# Mutating a minibinder against a Mastigocoleus L,D-TPase domain protein

The target is an L,D-TPase catalytic domain-containing protein from Mastigocoleus, possibly just one domain of it.

Target sequence: MKKIICHAFGSNSATACAALLVGLTTLLYSSPKVSTAEAHAVAKSNTVTPRRRIEIDLSDQVLRAWDGKTIVYMMPVSTGKRSTPTPTGKYRVQTKLRSTRMRGDGYDIANVPYTMYYHGGYAIHGAPWRKNFNVPGSHGCVNLSVKHAQMLYQWARVGTPVIVKR

Starting binder: MKLSPETENKILEAIYKYLKKKGQHFMPSRDKNFQKALEELKKYGSPEEAVEAAVKVWEKIEKQ

Folding the sequences together gives this model.
């Protein structure tokens, strides 16, 4: 199921946009103001600078949503427990699903709301079954309350950086 | 005084930690009381004083 979904999302018009950009410009969904000819100089103009990023602090069990230099949201999370850790690294939102079934070793959960996959089977999502946040407890995904997951889902886009750090 | 994004982040973090210790979960950056607190904290003489006063100002606004 996830493999089929990943193939479908891997071919959503992103390739067409990349072909039109002819260069190293790292555009997020957006500005026609950026041309490939000035990728070096344009990095300074900030018309192409991705302003939004998601940062997950595993030590504090908090998600920070950044818009440039400003924290827009701080949300308690529950990430992977010690036996099923959430891997650190720099990733990007790959797919967004308003609701999805999640299956893995030791779990099978229907209707997981506001899911954003960012690294293989790892996702940020709502967890209506979870009572406690700010402590690790998942099988590796980043769990948010449903309300917080909805807000983040509406704010983030495919390609939004996801930084997981200690 | 205008609050820099760095100072606003420090104020947000201070209020978040306070509310977390009280078992409360919310998103202060979208909260109307947080916006009122930022307006009050702009009246302080330095960014450091504003950050130090963040929780006290928050408590006063929340009680209203």
């Amino acid at each position: 199921m996830k493999k089929i979904i990943c193939h479908a999302f891997g071919s959503n018009s992103a390739t067409a946009c990349a072909a039109l950009l002819v260069g190293l410009t790292t555009l997020l969904y957006s500005s026609p103001k950026v041309s490939t000819a000035e990728a070096h100089a344009v990095a300074k103009s900030n018309t192409v600078t991705p302003r939004r990023r998601i940062e997950i602090d595993l030590s504090d069990q908090v998600l920070r949503a950044w818009d440039g230099k400003t924290i827009v949201y701080m949300m308690p999370v529950s990430t992977g427990k010690r036996s099923t850790p959430t891997p650190t690294g720099k990733y990007r939102v790959q797919t967004k699903l308003r609701s999805t079934r999640m299956r893995g070793d030791g779990y099978d959960i229907a209707n997981v709301p506001y899911t954003m996959y960012y690294h293989g089977g790892y996702a940020i999502h709502g967890a209506p079954w979870r009572k406690n946040f700010n402590v690790p407890g998942s099988h590796g995904c980043v769990n948010l309350s449903v309300k917080h997951a909805q807000m983040l889902y509406q704010w983030a886009r495919v390609g939004t950086p996801v930084i997981v750090k200690r | 005084m205008k609050l820099s994004p760095e100072t606003e982040n420090k104020i947000l973090e201070a209020i978040y930690k306070y509310l977390k210790k009280k078992g409360q979960h919310f998103m202060p950056s979208r909260d109307k009381n947080f916006q009122k607190a930022l307006e009050e904290l702009k009246k302080y003489g330095s960014p450091e004083e504003a950050v130090e006063a963040a929780v006290k100002v928050w408590e006063k606004i929340e009680k209203q």

All structures and binding outcomes here are computed predictions, not measurements.

## Candidate 1: N9T/H25P

N9T/H25P is predicted to be severely damaging, leaving no reliable pose. In the starting design, N9 on the first helix hydrogen-bonds to the backbone of target K69 and I71, while loop residue H25 rests on target P76. Threonine shortens the polar side chain and proline constrains the loop, so either could be responsible. The starting design remains the reference, the best so far.

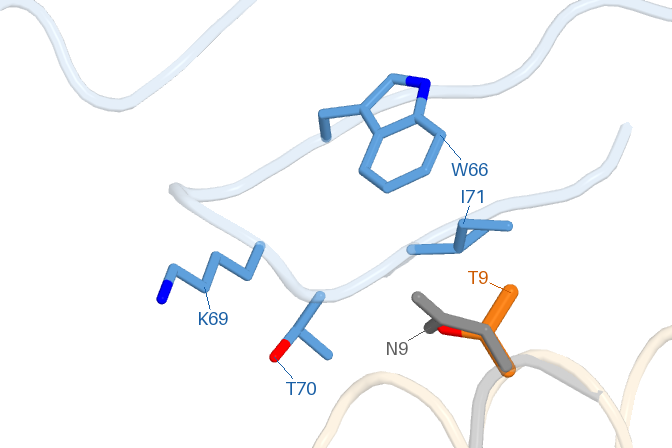
N9T laid onto the earlier pose near target W66, K69, T70 and I71, with the old side chain gray, the new one orange and target residues blue. These views use one predicted model apiece and draw its polar contacts as dashes; a bond that most other predictions lack is treated as absent in the text.

## Candidate 2: F26L/M27I

This pair of loop mutations outperforms the reference in silico. Position 26 only grazes the target as either residue. M27 lies against target Y73, M75, H148 and M151, whereas I27 finds no lasting contact. The contacts do not explain the improvement, and neither mutation can be credited alone. Both enter the reference.

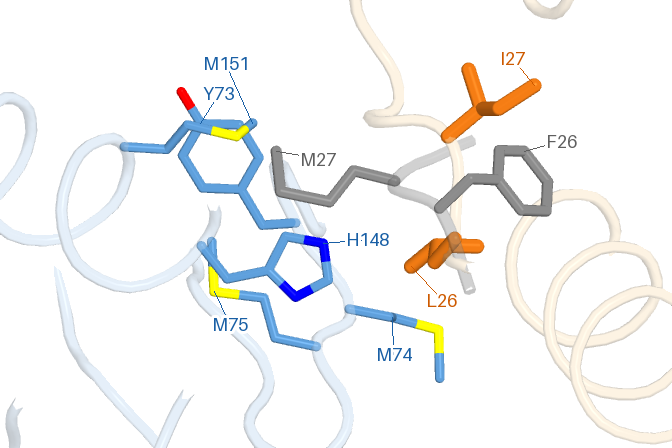
F26L/M27I beside target Y73, M74, M75, H148 and M151.

## Candidate 3: H25A

H25A is a predicted gain and is carried forward. In the reference, H25 merely brushes target H148; alanine settles against both H148 and M75 as the pose shifts. Binder L26 gains a backbone hydrogen bond with target M74, and I27 reaches target Y73 and M151, although some contacts go, including the backbone bond from binder S29 to target V72. The smaller side chain may let the loop seat better.

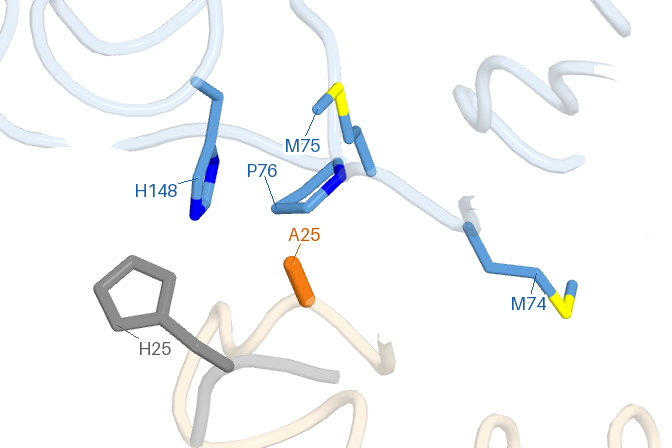
H25A near target M74, M75, P76 and H148, with the old binder laid onto the new pose.

## Candidate 4: L12D

L12D is predicted to destabilize the complex severely, and no dependable pose emerges. L12, on the first helix, sits against target I71 and M74. Aspartate would put a charge against these hydrophobic side chains, probably giving up water without finding a partner. Leucine stays.

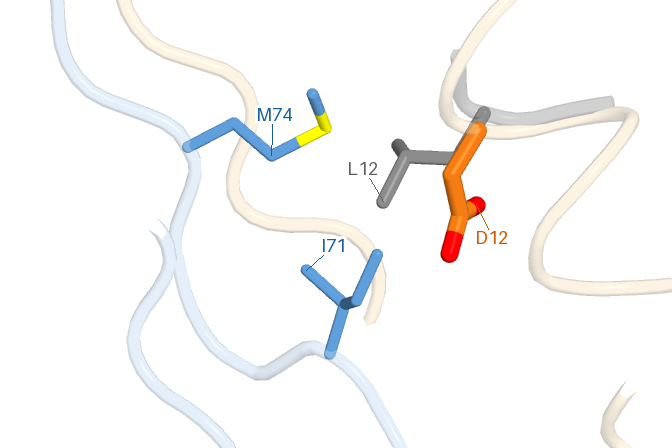
L12D beside target I71 and M74.

## Candidate 5: A25K

A25K is far inferior by the score and is discarded. Lysine keeps none of alanine's packing against target M75 and H148. The pose shifts, breaking binder L26's backbone bond with target M74 and moving I27 from target Y73 and M151 to M75. A long, charged side chain seems to fit this loop position poorly.

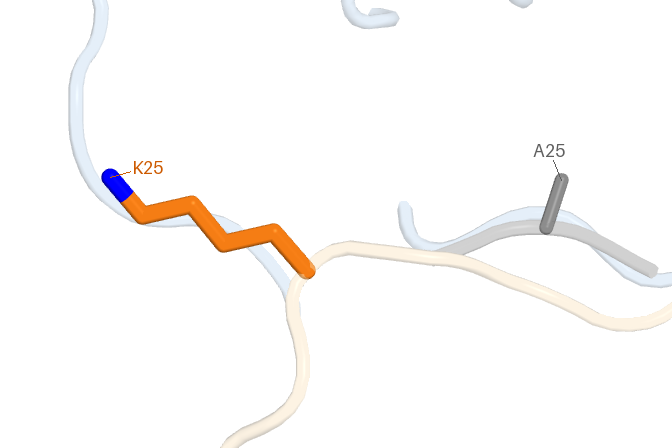
A25K with the old binder laid onto the new pose and no target residue near enough to draw.

## Candidate 6: P28S

P28S is predicted to be advantageous and joins the reference. Proline rests on target V72, while serine hydrogen-bonds to that residue's backbone and touches target Y73. The loop rearranges: the backbone bond with target M74 passes from binder L26 to I27, A25 moves to target P76, and L26 meets target H148. Both the new hydroxyl and release from proline's rigid ring may help.

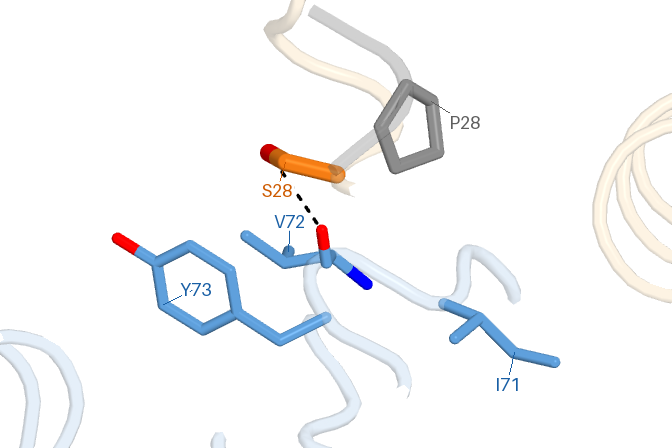
P28S beside target I71, V72 and Y73.

## Candidate 7: S28L/A37V

S28L/A37V gives a large predicted loss and is dropped. Leucine touches target Y73 and M151 but cannot make serine's side-chain hydrogen bond to target V72, and binder I27 stops packing against target M74. Position 37, on the second helix, has no persistent target contact either way. The loop is the likelier culprit, though this pair cannot settle that.

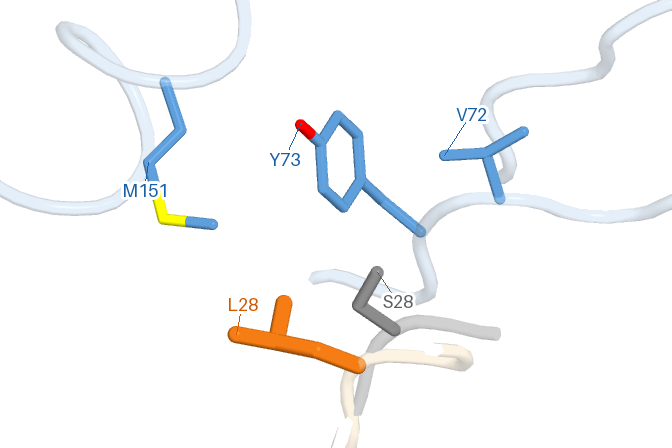
S28L near target V72, Y73 and M151.

## Candidate 8: N9H

N9H underperforms badly in silico, so asparagine stays. Histidine lies against target W66 and I71 but loses the hydrogen bonds to the backbone of target K69 and I71. Its ring apparently cannot reproduce the geometry of the asparagine amide.

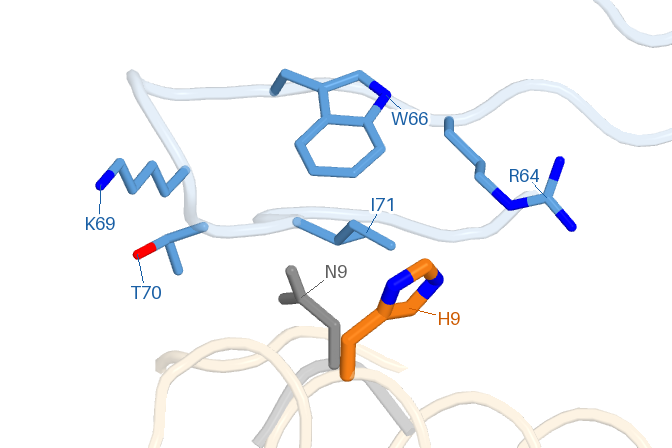
N9H among target R64, W66, K69, T70 and I71.

## Candidate 9: N9S

The predicted loss from N9S is also large, and it is set aside. Serine retains hydrogen bonds to the backbone of target K69 and I71, and binder E6 even gains a salt bridge with K69. These contacts do not account for the result. Asparagine's particular reach may matter, since bonding to the same partners is not enough.

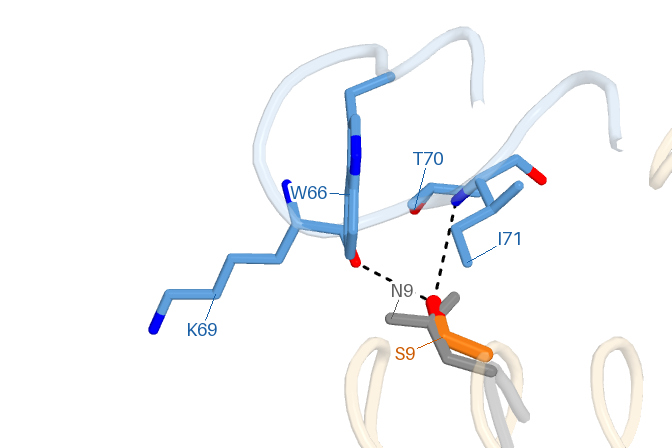
N9S beside target W66, K69, T70 and I71.

## Candidate 10: L26F

L26F is predicted to stabilize the complex greatly and becomes the reference. Leucine touches target H148 and M151; phenylalanine extends to Y73 and M75 as well. Its broad ring likely fills this patch of aromatic and methionine side chains better. The same phenylalanine only grazes the target in the comparison for candidate 2, so its value seems to depend on the surrounding loop.

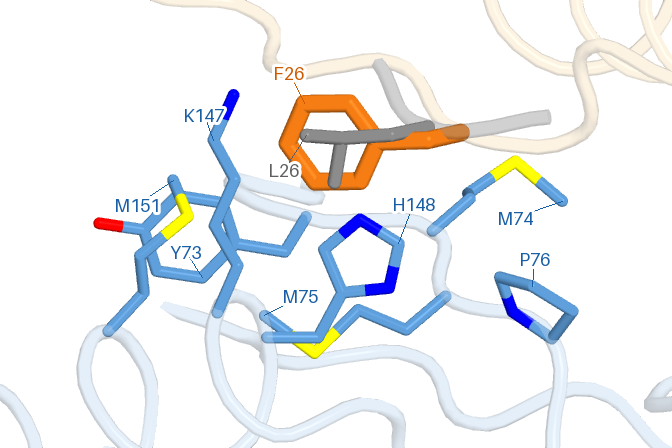
L26F against target Y73, M75, H148 and M151.

## Candidate 11: R30A

R30A is predicted to be tolerated, with no clear benefit, and the reference stands. Loop residue R30 rests on target V72 but sits near the positive charge of target R52. Alanine removes both interactions, which may cancel out or may each matter little.

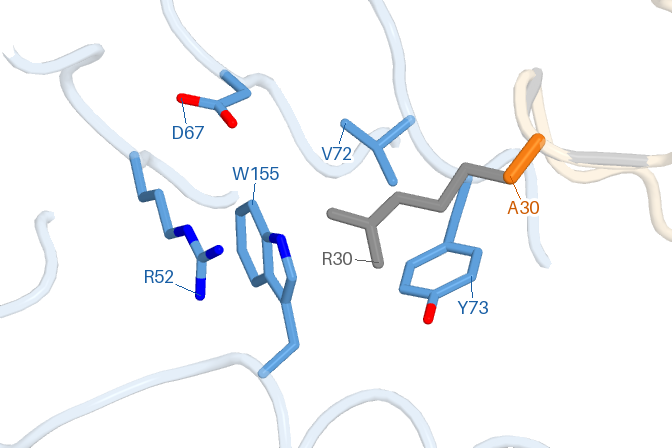
R30A near target R52, D67, V72, Y73 and W155.

## Candidate 12: S29I

S29I is about level by the score and is not adopted. Isoleucine gives up serine's hydrogen bond to the backbone of target I71, but packs against target V72 and keeps the backbone-to-backbone bond with it. Binder S28 and R30 lose their V72 contacts. The new packing may compensate, while the main-chain pairing needs no particular side-chain group.

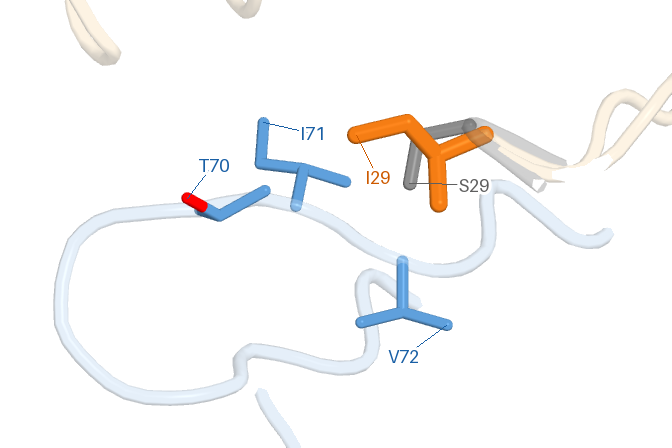
S29I beside target T70, I71 and V72.

## Candidate 13: A25K

On the current reference, A25K is predicted to be damaging, though less so than before. Lysine keeps alanine's contact with target P76 and also reaches target N134. The added contact does not pay off, perhaps because a long, flexible, charged side chain is costly to confine here. Alanine stays.

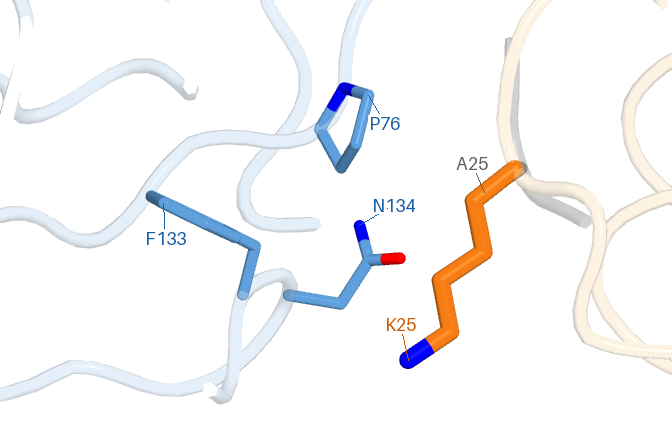
A25K near target P76, F133 and N134.

## Candidate 14: Y16S

Y16S underperforms in silico and is rejected. From the first helix, tyrosine covers target V62 and M74 and hydrogen-bonds to target N134. Serine retains only the M74 contact, and a new bond from binder K20 to the backbone of target D60 does not make up the difference. The position probably benefits from tyrosine's bulk and reach.

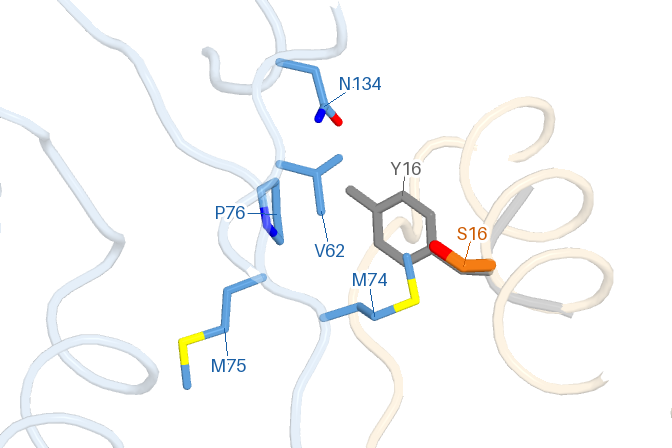
Y16S near target V62, M74 and N134.

## Candidate 15: S28L

Alone, S28L is predicted to destabilize the complex sharply, so serine stays. Leucine still touches target Y73 but loses the hydrogen bond to target V72, and binder R30 moves away from V72. This suggests that S28L could explain the loss in candidate 7. Because candidate 12 loses the same bond without clear harm, leucine's bulk may be part of the problem.

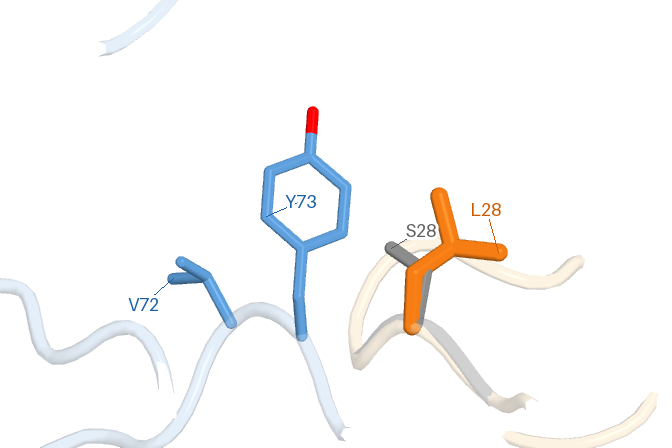
S28L beside target V72 and Y73.

## Candidate 16: R30W

R30W is predicted to be neutral and is not kept. Tryptophan removes the positive charge near target R52 and extends the packing from target V72 to Y73 and W155. As with alanine, the outcome hardly moves, suggesting that this site contributes little.

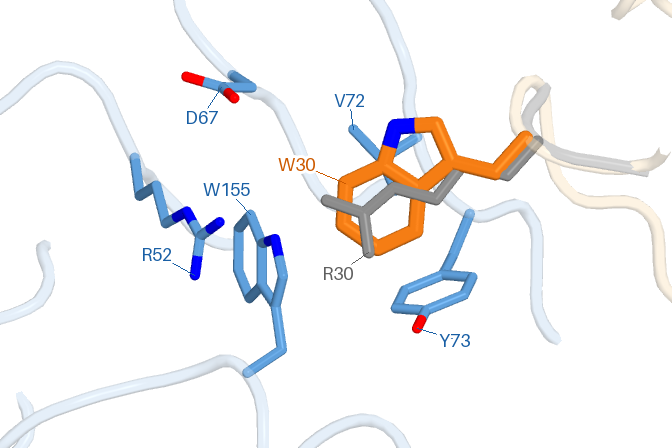
R30W near target R52, V72, Y73 and W155.

## Candidate 17: E13S/R30E

E13S/R30E brings no clear predicted gain or loss, leaving the reference unchanged. On the first helix, S13 still touches target M74 but lacks glutamate's salt bridge with target R64. E30 stays against target V72 and ends the like-charge pairing with target R52 without forming a salt bridge. Both changes may be minor, or they may offset each other.

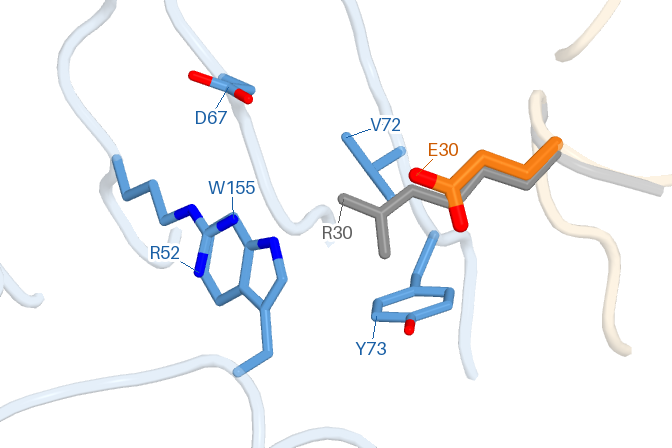
R30E near target R52, D67, V72, Y73 and W155.

## The final design

The best design overall is candidate 10, which far outperforms the start in silico and has a confidently predicted interface. It carries H25A/M27I/P28S, with F26 restored.

Final binder: MKLSPETENKILEAIYKYLKKKGQAFISSRDKNFQKALEELKKYGSPEEAVEAAVKVWEKIEKQ

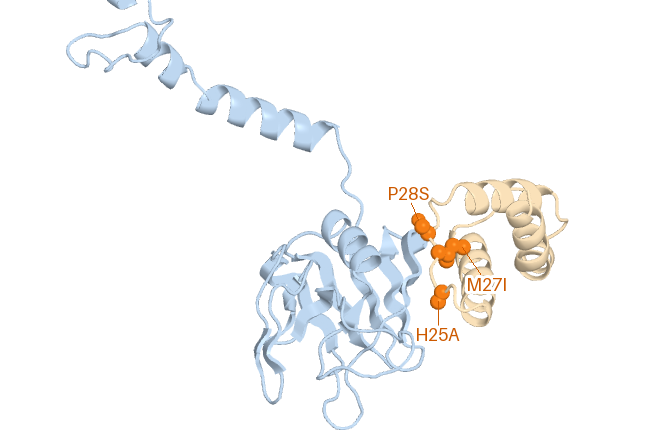
The final complex, with the target pale blue, the binder pale orange and side chains that differ from the start as orange spheres.

## What this target wants from a binder

The predictions favor a helix and a loop that together grip the target strand from I71 to M75. On the helix, they favor asparagine at 9 for the backbone of target K69 and I71, hydrophobic leucine at 12 against target I71 and M74, and tyrosine at 16 spanning target V62, M74 and N134.

In the loop, they favor small alanine at 25, aromatic phenylalanine at 26 against target Y73, M75, H148 and M151, and small, polar serine at 28. Binder positions 27 and 29 pair through their backbones with target M74 and V72. Position 29 accepts isoleucine, position 30 accepts varied side chains, and the E13 salt bridge appears dispensable, at least alongside R30E.

The changes to avoid, by these predictions, are histidine or serine at 9, aspartate at 12, serine at 16, lysine at 25 and leucine at 28. Extra contacts alone do not guarantee a predicted gain.